Side-chain replacements in a nanobody designed against a bacterial cysteine methyltransferase

The target was a bacterial cysteine methyltransferase: MTDAALDVDEAVFDAVDRIPPGRVSTYGAIGRLVGVGPRRVARALSRGGGAVAWYRVVRADGTAAEPVRARQMELLATEGVPVRNGRVDLAAVGWSG

The starting nanobody, numbered sequentially along its chain, was: QVQLVESGGGMVQPGGSLRLSCAASGFTFSSDMMSWVRRAPGKGPEWVSDINRHGSITYYADSVKGRFTISRDNAKNTLYLQMNSLKPEDTALYYCVKAGLAGSENRASWGQGTQVTVSS

Backbone model:
Amino acid sequence: MTDAALDVDEAVFDAVDRIPPGRVSTYGAIGRLVGVGPRRVARALSRGGGAVAWYRVVRADGTAAEPVRARQMELLATEGVPVRNGRVDLAAVGWSG
Amino acid sequence: QVQLVESGGGMVQPGGSLRLSCAASGFTFSSDMMSWVRRAPGKGPEWVSDINRHGSITYYADSVKGRFTISRDNAKNTLYLQMNSLKPEDTALYYCVKAGLAGSENRASWGQGTQVTVSS
Repeated sequence: MTDAALDVDEAVFDAVDRIPPGRVSTYGAIGRLVGVGPRRVARALSRGGGAVAWYRVVRADGTAAEPVRARQMELLATEGVPVRNGRVDLAAVGWSG
Repeated sequence: QVQLVESGGGMVQPGGSLRLSCAASGFTFSSDMMSWVRRAPGKGPEWVSDINRHGSITYYADSVKGRFTISRDNAKNTLYLQMNSLKPEDTALYYCVKAGLAGSENRASWGQGTQVTVSS
């Protein structure tokens, strides 16, 4: 992994660190803060493991990435985030910086 | 193998203090965010506090804000929770939690818990 790729991953992690518990952001919103597209944010979070609260980042429609959906929604529910049919209400709890 | 071992629980009177510790091994502790979660008798898990991998950003549940302080010592692979002004409603089994890897099937890793009992 190159130094430039590590810099982007760290920038994504730093942005996600700023999401308060009980609030949720999107891959696109984090990408806008960092200056990269949403797929690059998803790659950084996939590589980051437990480095940050990855579960506070969802798709633009409020749904989770597919393999971790149940665990993501459980972690969000523990923080008091309302989840209905696998979807977060971004109008209520969205965070964009 | 990930291991999280909580300690420092006990019985205290209301208004008392306790300091919980969580000894971590089997992963790169300094690269992961960490959480404290508690379970009161007959209740589901309640999030208490988060700390980022650097220790520079912390968050607290409203019910404990101003009374509890989360911290970490990355050189010692140890997470802490200083609990002051304890109340009967803080009685619970307290767990150190590592959220696990996104995209893998690893579940969040939890320690065995340490019991905190606040009663007169």

All structures and outcomes were computed rather than measured, with each effect judged by comparing predicted interfaces.

The first round made the replacement N52H in the binder's CDR2, and predicted affinity decreased sharply. Asn52 had rested against Asp17, on a target helix, and formed a hydrogen bond with it. The histidine variant could not be placed reliably on the target. Histidine can also donate a hydrogen bond, but its larger ring probably did not fit the geometry that suited the amide.

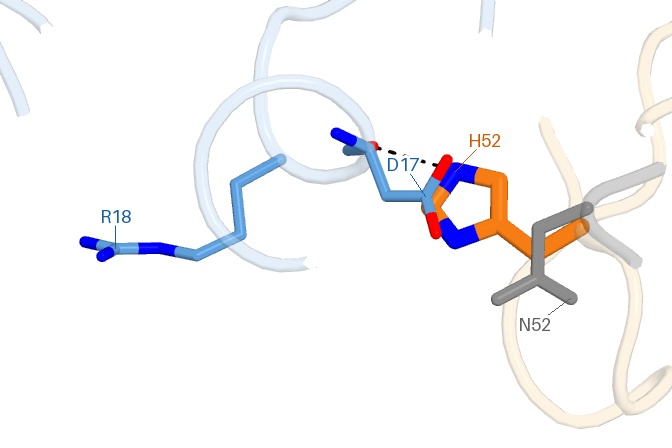
N52H beside target Asp17 and Arg18, with the old side chain in gray, the new one in orange and target residues in blue. Only one of the repeated predictions is pictured each time, with dashes for its possible hydrogen bonds; the text counts only contacts that most of the models share.

R53V, at the next CDR2 position, greatly reduced predicted binding. Arg53 had lain against target Phe13 and formed salt bridges with target Asp14 and Asp17. Valine is short and uncharged, so it presumably could not serve this acidic patch, although the modelled complex was too uncertain to show its contacts.

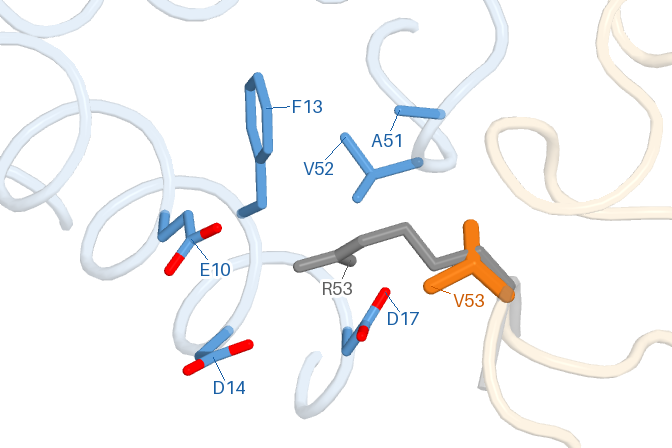
R53V laid onto the earlier design's pose, near target Phe13, Asp14 and Asp17.

With M33W in CDR1, predicted affinity decreased steeply. Met33 had made backbone-to-backbone hydrogen bonds with Gly50 and Ala51 in a target loop, while packing against Ala51, Val52 and Ala53. No dependable arrangement emerged with tryptophan. Its rigid indole may have been too bulky for a place where the backbones approached so closely.

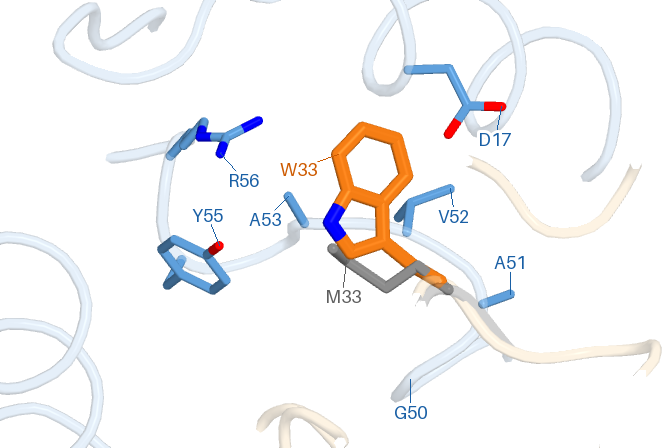
M33W with target Gly50, Ala51, Val52 and Ala53.

The next round tried R53Y in CDR2, and predicted binding was reduced. Tyrosine could in principle lie against target Phe13 and donate a hydrogen bond, but it has no positive charge for the nearby aspartates. Its actual contacts remained unknown because the binder's placement was uncertain.

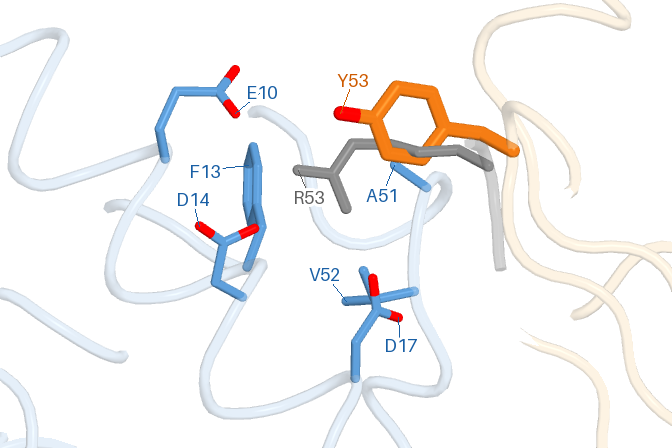
R53Y with target Glu10, Phe13, Asp14 and Asp17.

L101V in CDR3 left predicted binding essentially unchanged. Leu101 had touched target Gly49 and made a hydrogen bond from its backbone to target Arg71. Valine kept only the Gly49 contact, at no evident cost, which suggested that leucine offered little advantage over a smaller hydrophobic residue. The starting design remained the incumbent.

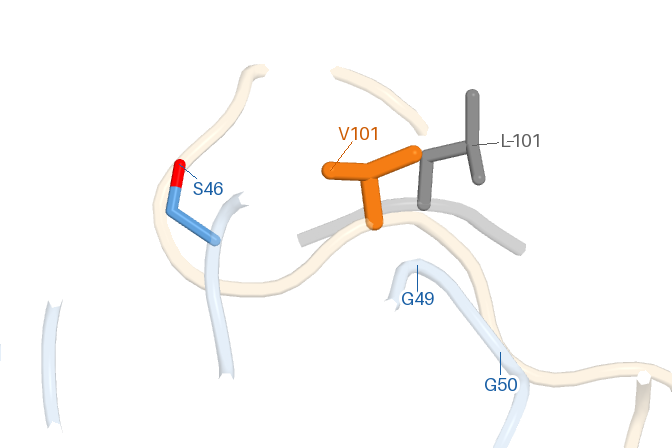
L101V with target Ser46, Gly49 and Gly50.

After I57T in CDR2, predicted affinity decreased. Ile57 had packed against target Asp17, and the threonine variant gave no trustworthy model of the complex. Threonine retains the branching of isoleucine but is smaller and more polar, so it may have covered this part of the helix less well.

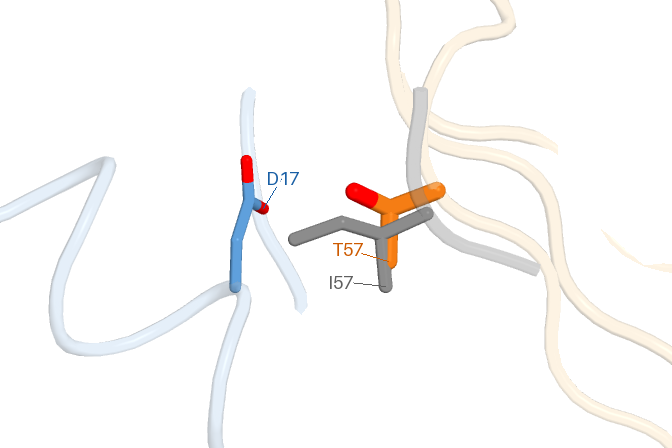
I57T beside target Asp17.

R53F in CDR2 produced a large decrease in predicted affinity. Phenylalanine offered a ring to target Phe13 but nothing to replace arginine's salt bridges, and its position could not be established. The milder loss with tyrosine hinted that a polar tip had some value here.

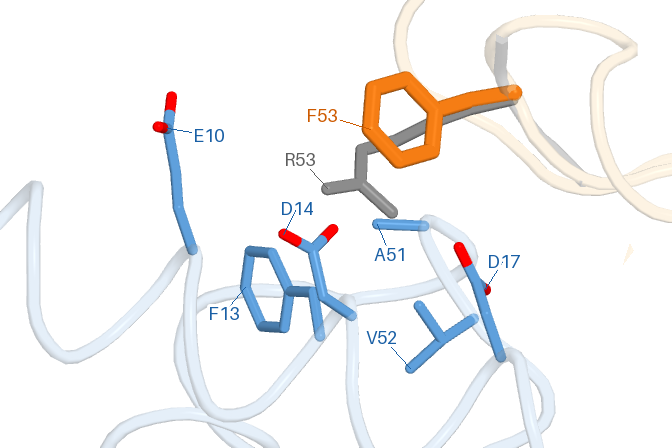
R53F laid onto the earlier design's pose, near target Phe13, Asp14 and Asp17.

R53K followed at the same position, and predicted binding was strongly reduced, again without a reliable model of the complex. Lysine preserved the positive charge, so charge alone was evidently insufficient. Arginine's longer reach and flat guanidinium group, which can donate hydrogen bonds in several directions, probably suited the target's carboxylates better.

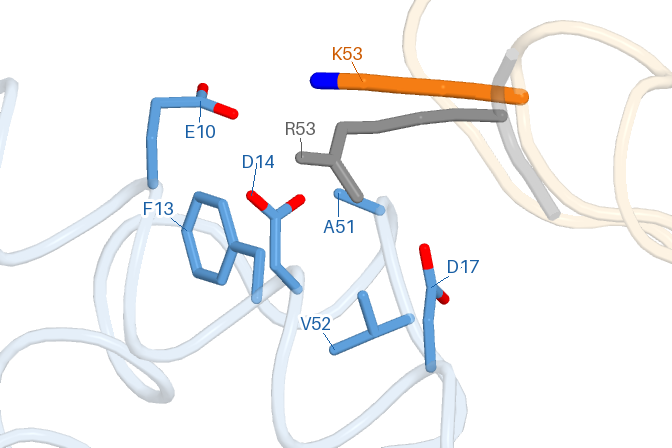
R53K with target Glu10, Phe13, Asp14 and Asp17.

With A108E in CDR3, predicted affinity increased. Ala108 had only grazed Arg71 on a target helix, whereas glutamate formed a salt bridge with it. The longer, negatively charged side chain apparently turned a marginal contact into a useful one. This variant became the incumbent.

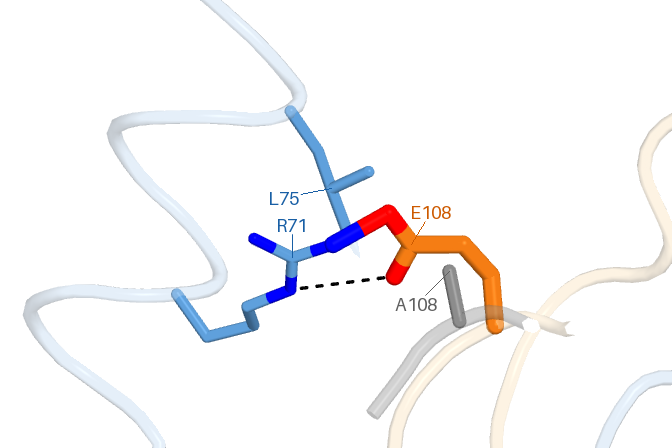
A108E with target Arg71 and Leu75.

The replacement S31I in CDR1 reduced predicted binding relative to the new incumbent. Serine and isoleucine each made only glancing contact with target Ala51, so the contacts did not explain the loss. Ser31 was retained.

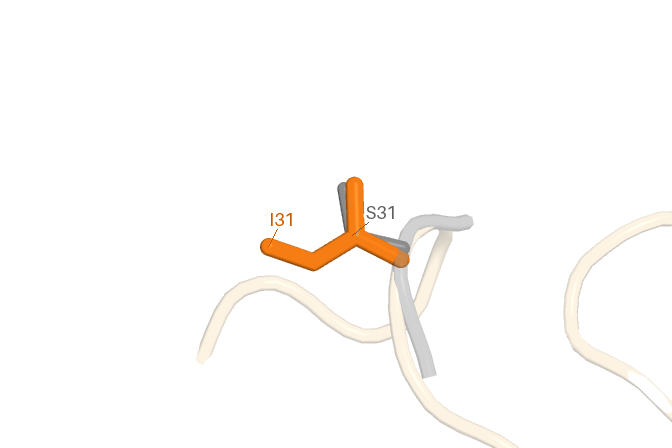
S31I, with no target residue close enough to be drawn.

Y59K in CDR2 improved predicted binding. Tyr59 had formed a hydrogen bond with the backbone of target Arg18 and lain against target Ile19, Pro20 and Pro21. Lysine kept the Pro21 contact and bonded instead to the backbone of target Asp17 and Ile19. Elsewhere, the binder's framework residue Trp47 gained a backbone-to-backbone hydrogen bond with target Thr78. Backbone carbonyls are good partners for an ammonium group, and these gains seemingly outweighed bringing lysine near the positive charge of target Arg56. Y59K was carried forward with A108E.

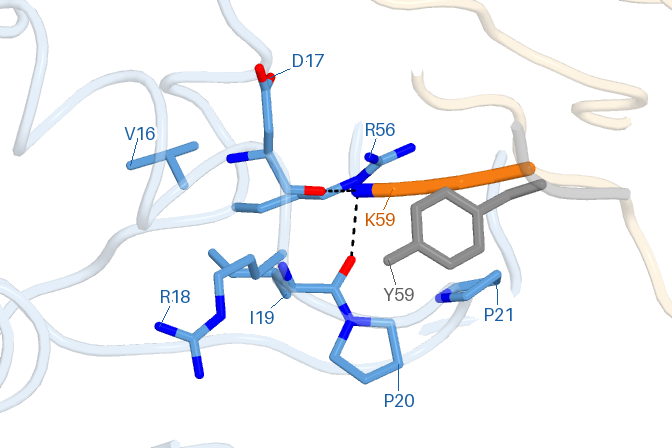
Y59K with target Asp17, Arg18, Ile19, Pro20, Pro21 and Arg56.

The next round made L101G in CDR3, and predicted affinity increased greatly. Leucine's contact with target Gly49 disappeared, and the backbone of Gly101 formed hydrogen bonds with target Trp54 and Arg71. The binder's Gly103 also gained a backbone hydrogen bond to Arg71, and its Glu108 came against target Leu75, although its Met33 lost contact with target Ala51. Since valine had made little difference, the likely benefit lay in removing the side chain altogether. Glycine allows close approaches and backbone angles that other residues resist, which may have let the loop settle onto the target. L101G joined the incumbent.

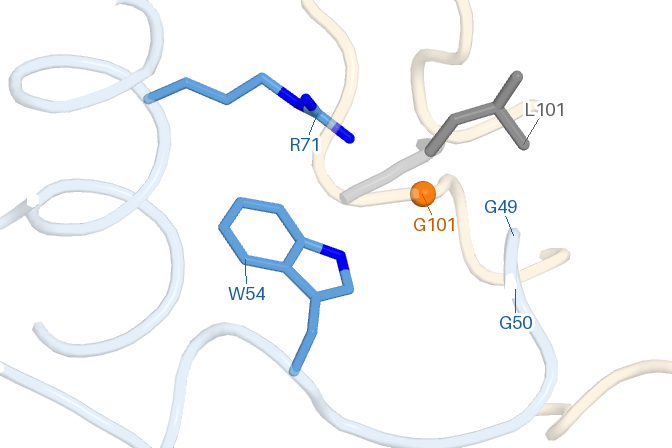
L101G with target Gly49, Gly50, Trp54 and Arg71.

When R53H was made in CDR2, predicted binding was greatly reduced. In this incumbent, Arg53 formed a salt bridge with target Glu10, whereas histidine rested against target Ala51. The hydrogen bonds from binder Asn52 to target Asp17 and from binder Gly101 to target Trp54 were also lost, and new contacts by binder Met33 and Ala99 did not compensate. Shorter and mostly neutral, histidine probably could not hold CDR2 to the acidic surface.

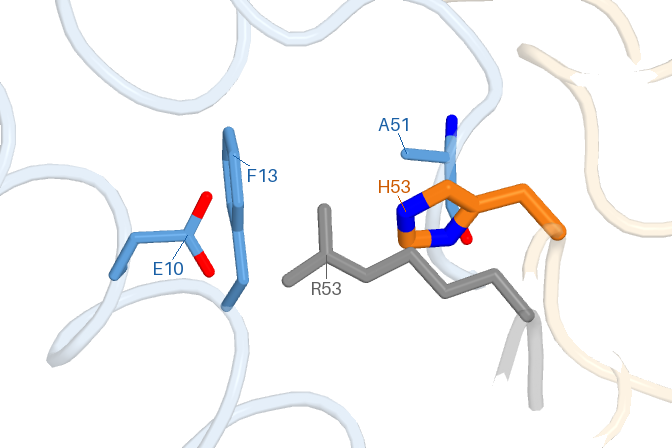
R53H with target Glu10, Phe13 and Ala51.

D32Y in CDR1 had no appreciable effect on predicted affinity. Both residues lay against target Gly50, and an added contact between binder Arg53 and target Ala51 brought no clear benefit. The Gly50 contact seemed to depend little on the kind of side chain, and the incumbent kept Asp32.

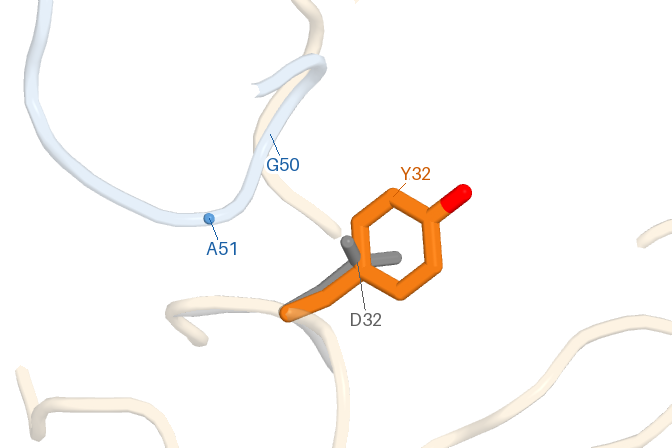
D32Y with target Gly50 and Ala51.

For M33Y in CDR1, the result was a large decrease in predicted affinity. Tyrosine preserved methionine's backbone hydrogen bond with target Gly50 and its contact with Ala53, and it added packing against target Val52 and a hydrogen bond to target Tyr55. These contacts did not account for the loss. Taken with the tryptophan result, it suggested that the site accommodated a flexible chain better than an aromatic ring.

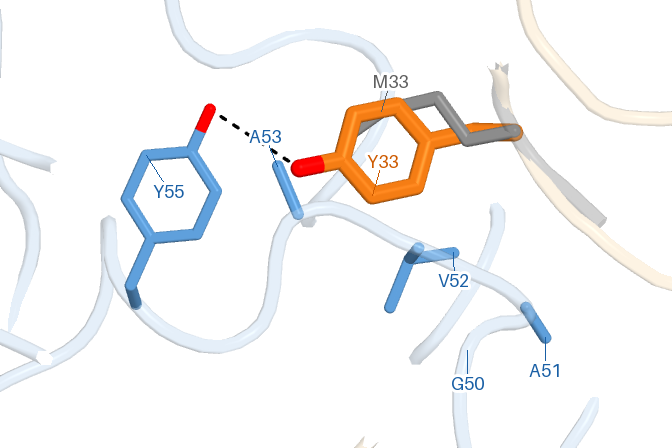
M33Y with target Gly50, Val52, Ala53 and Tyr55.

G100Y in CDR3 sharply reduced predicted binding. Position 100 kept its backbone hydrogen bond to target Trp54 and gained another to target Arg71, while binder Gly103 lost its own bond to Arg71. Binder Met33 regained contact with target Ala51, and binder Arg53 a salt bridge with target Asp17, so the contacts alone gave no clear explanation. A large side chain may have strained a loop conformation that depended on glycine.

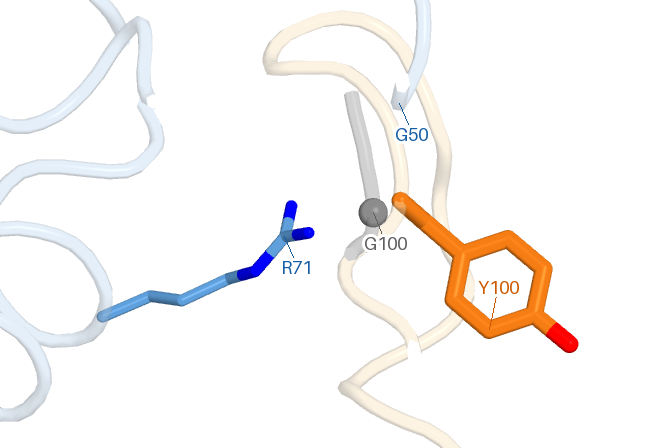
G100Y with target Gly50 and Arg71.

With M33T in CDR1, predicted affinity decreased. Threonine kept the backbone hydrogen bond with target Gly50 and bonded to the backbone of target Ala51, but it gave up methionine's packing against target Ala53. The loss was milder than with either aromatic residue, consistent with a site where too little nonpolar reach cost less than too much bulk.

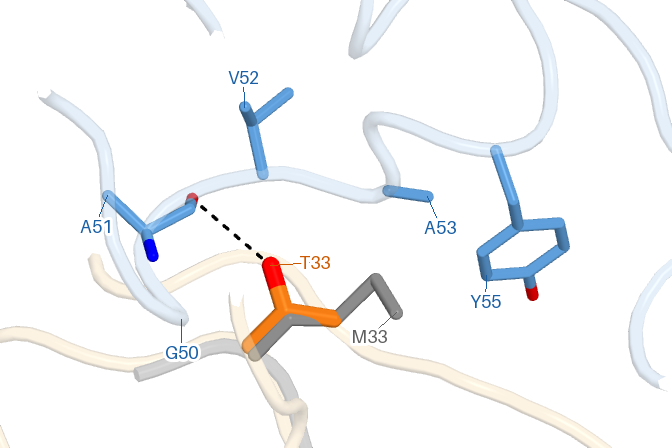
M33T with target Gly50, Ala51, Val52 and Ala53.

R107Y in CDR3 brought a steep decrease in predicted affinity. Arg107 had packed against target Arg71 despite their like charges, and tyrosine kept that contact without the charge. However, binder Gly101 lost its backbone hydrogen bond to target Trp54, while binder Met33 regained contact with target Ala51. Arginine may have supported the shape of CDR3 in a way that mattered more than the apparent repulsion.

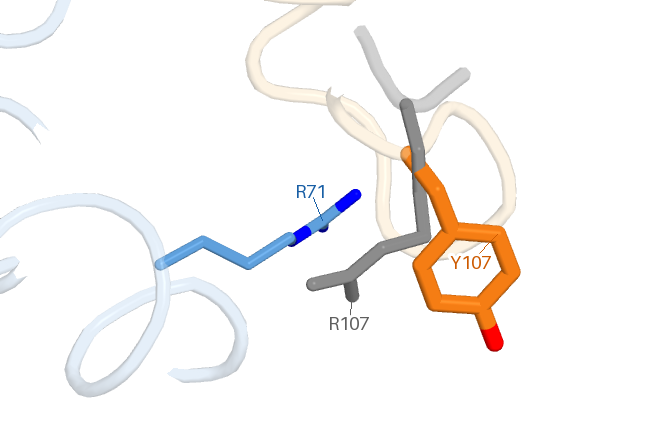
R107Y beside target Arg71.

The best design overall carried A108E, Y59K and L101G. Its predicted binding was greatly improved over the start, and its interface was modelled with confidence.

Its sequence was: QVQLVESGGGMVQPGGSLRLSCAASGFTFSSDMMSWVRRAPGKGPEWVSDINRHGSITKYADSVKGRFTISRDNAKNTLYLQMNSLKPEDTALYYCVKAGGAGSENRESWGQGTQVTVSS

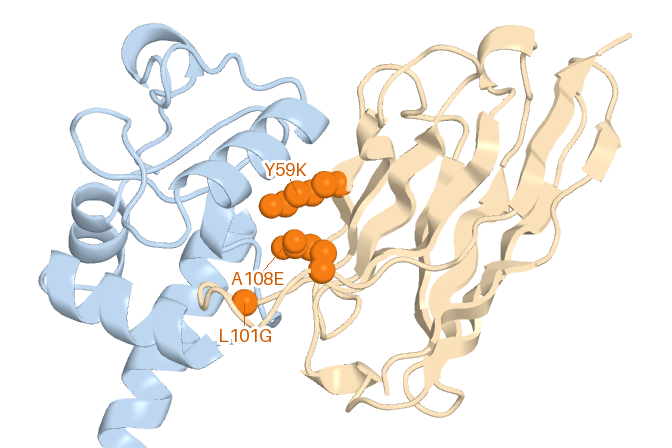
The whole final complex, with the target in pale blue, the binder in pale orange and the side chains that differ from the start as orange spheres.

Against this target, the predictions favored a CDR3 whose backbone could form hydrogen bonds with target Trp54 and Arg71. Glycine was preferred at binder positions 100 and 101, with the backbones of Gly103 and Asn106 also engaging Arg71. Glutamate at binder position 108 supplied a complementary charge for that same arginine, and arginine was preferred to tyrosine at 107.

In CDR2, the predictions favored arginine at 53 for the target's acidic surface, a small amide at 52 and a branched hydrophobic residue at 57 against target Asp17, and lysine at 59 to reach the target's backbone carbonyls. In CDR1, they favored flexible, nonpolar methionine at 33 against the target loop from Gly50 to Ala53, while position 32 accepted aspartate or tyrosine. Binder Trp47 lay against target Pro21, Thr78 and Glu79, and binder Asp50 paired with target Arg56, though neither was varied. The changes to avoid, by these predictions, were aromatic rings at binder positions 33, 52, 100 and 107, threonine at 33 or 57, isoleucine at 31, and every tested substitute for Arg53, including lysine.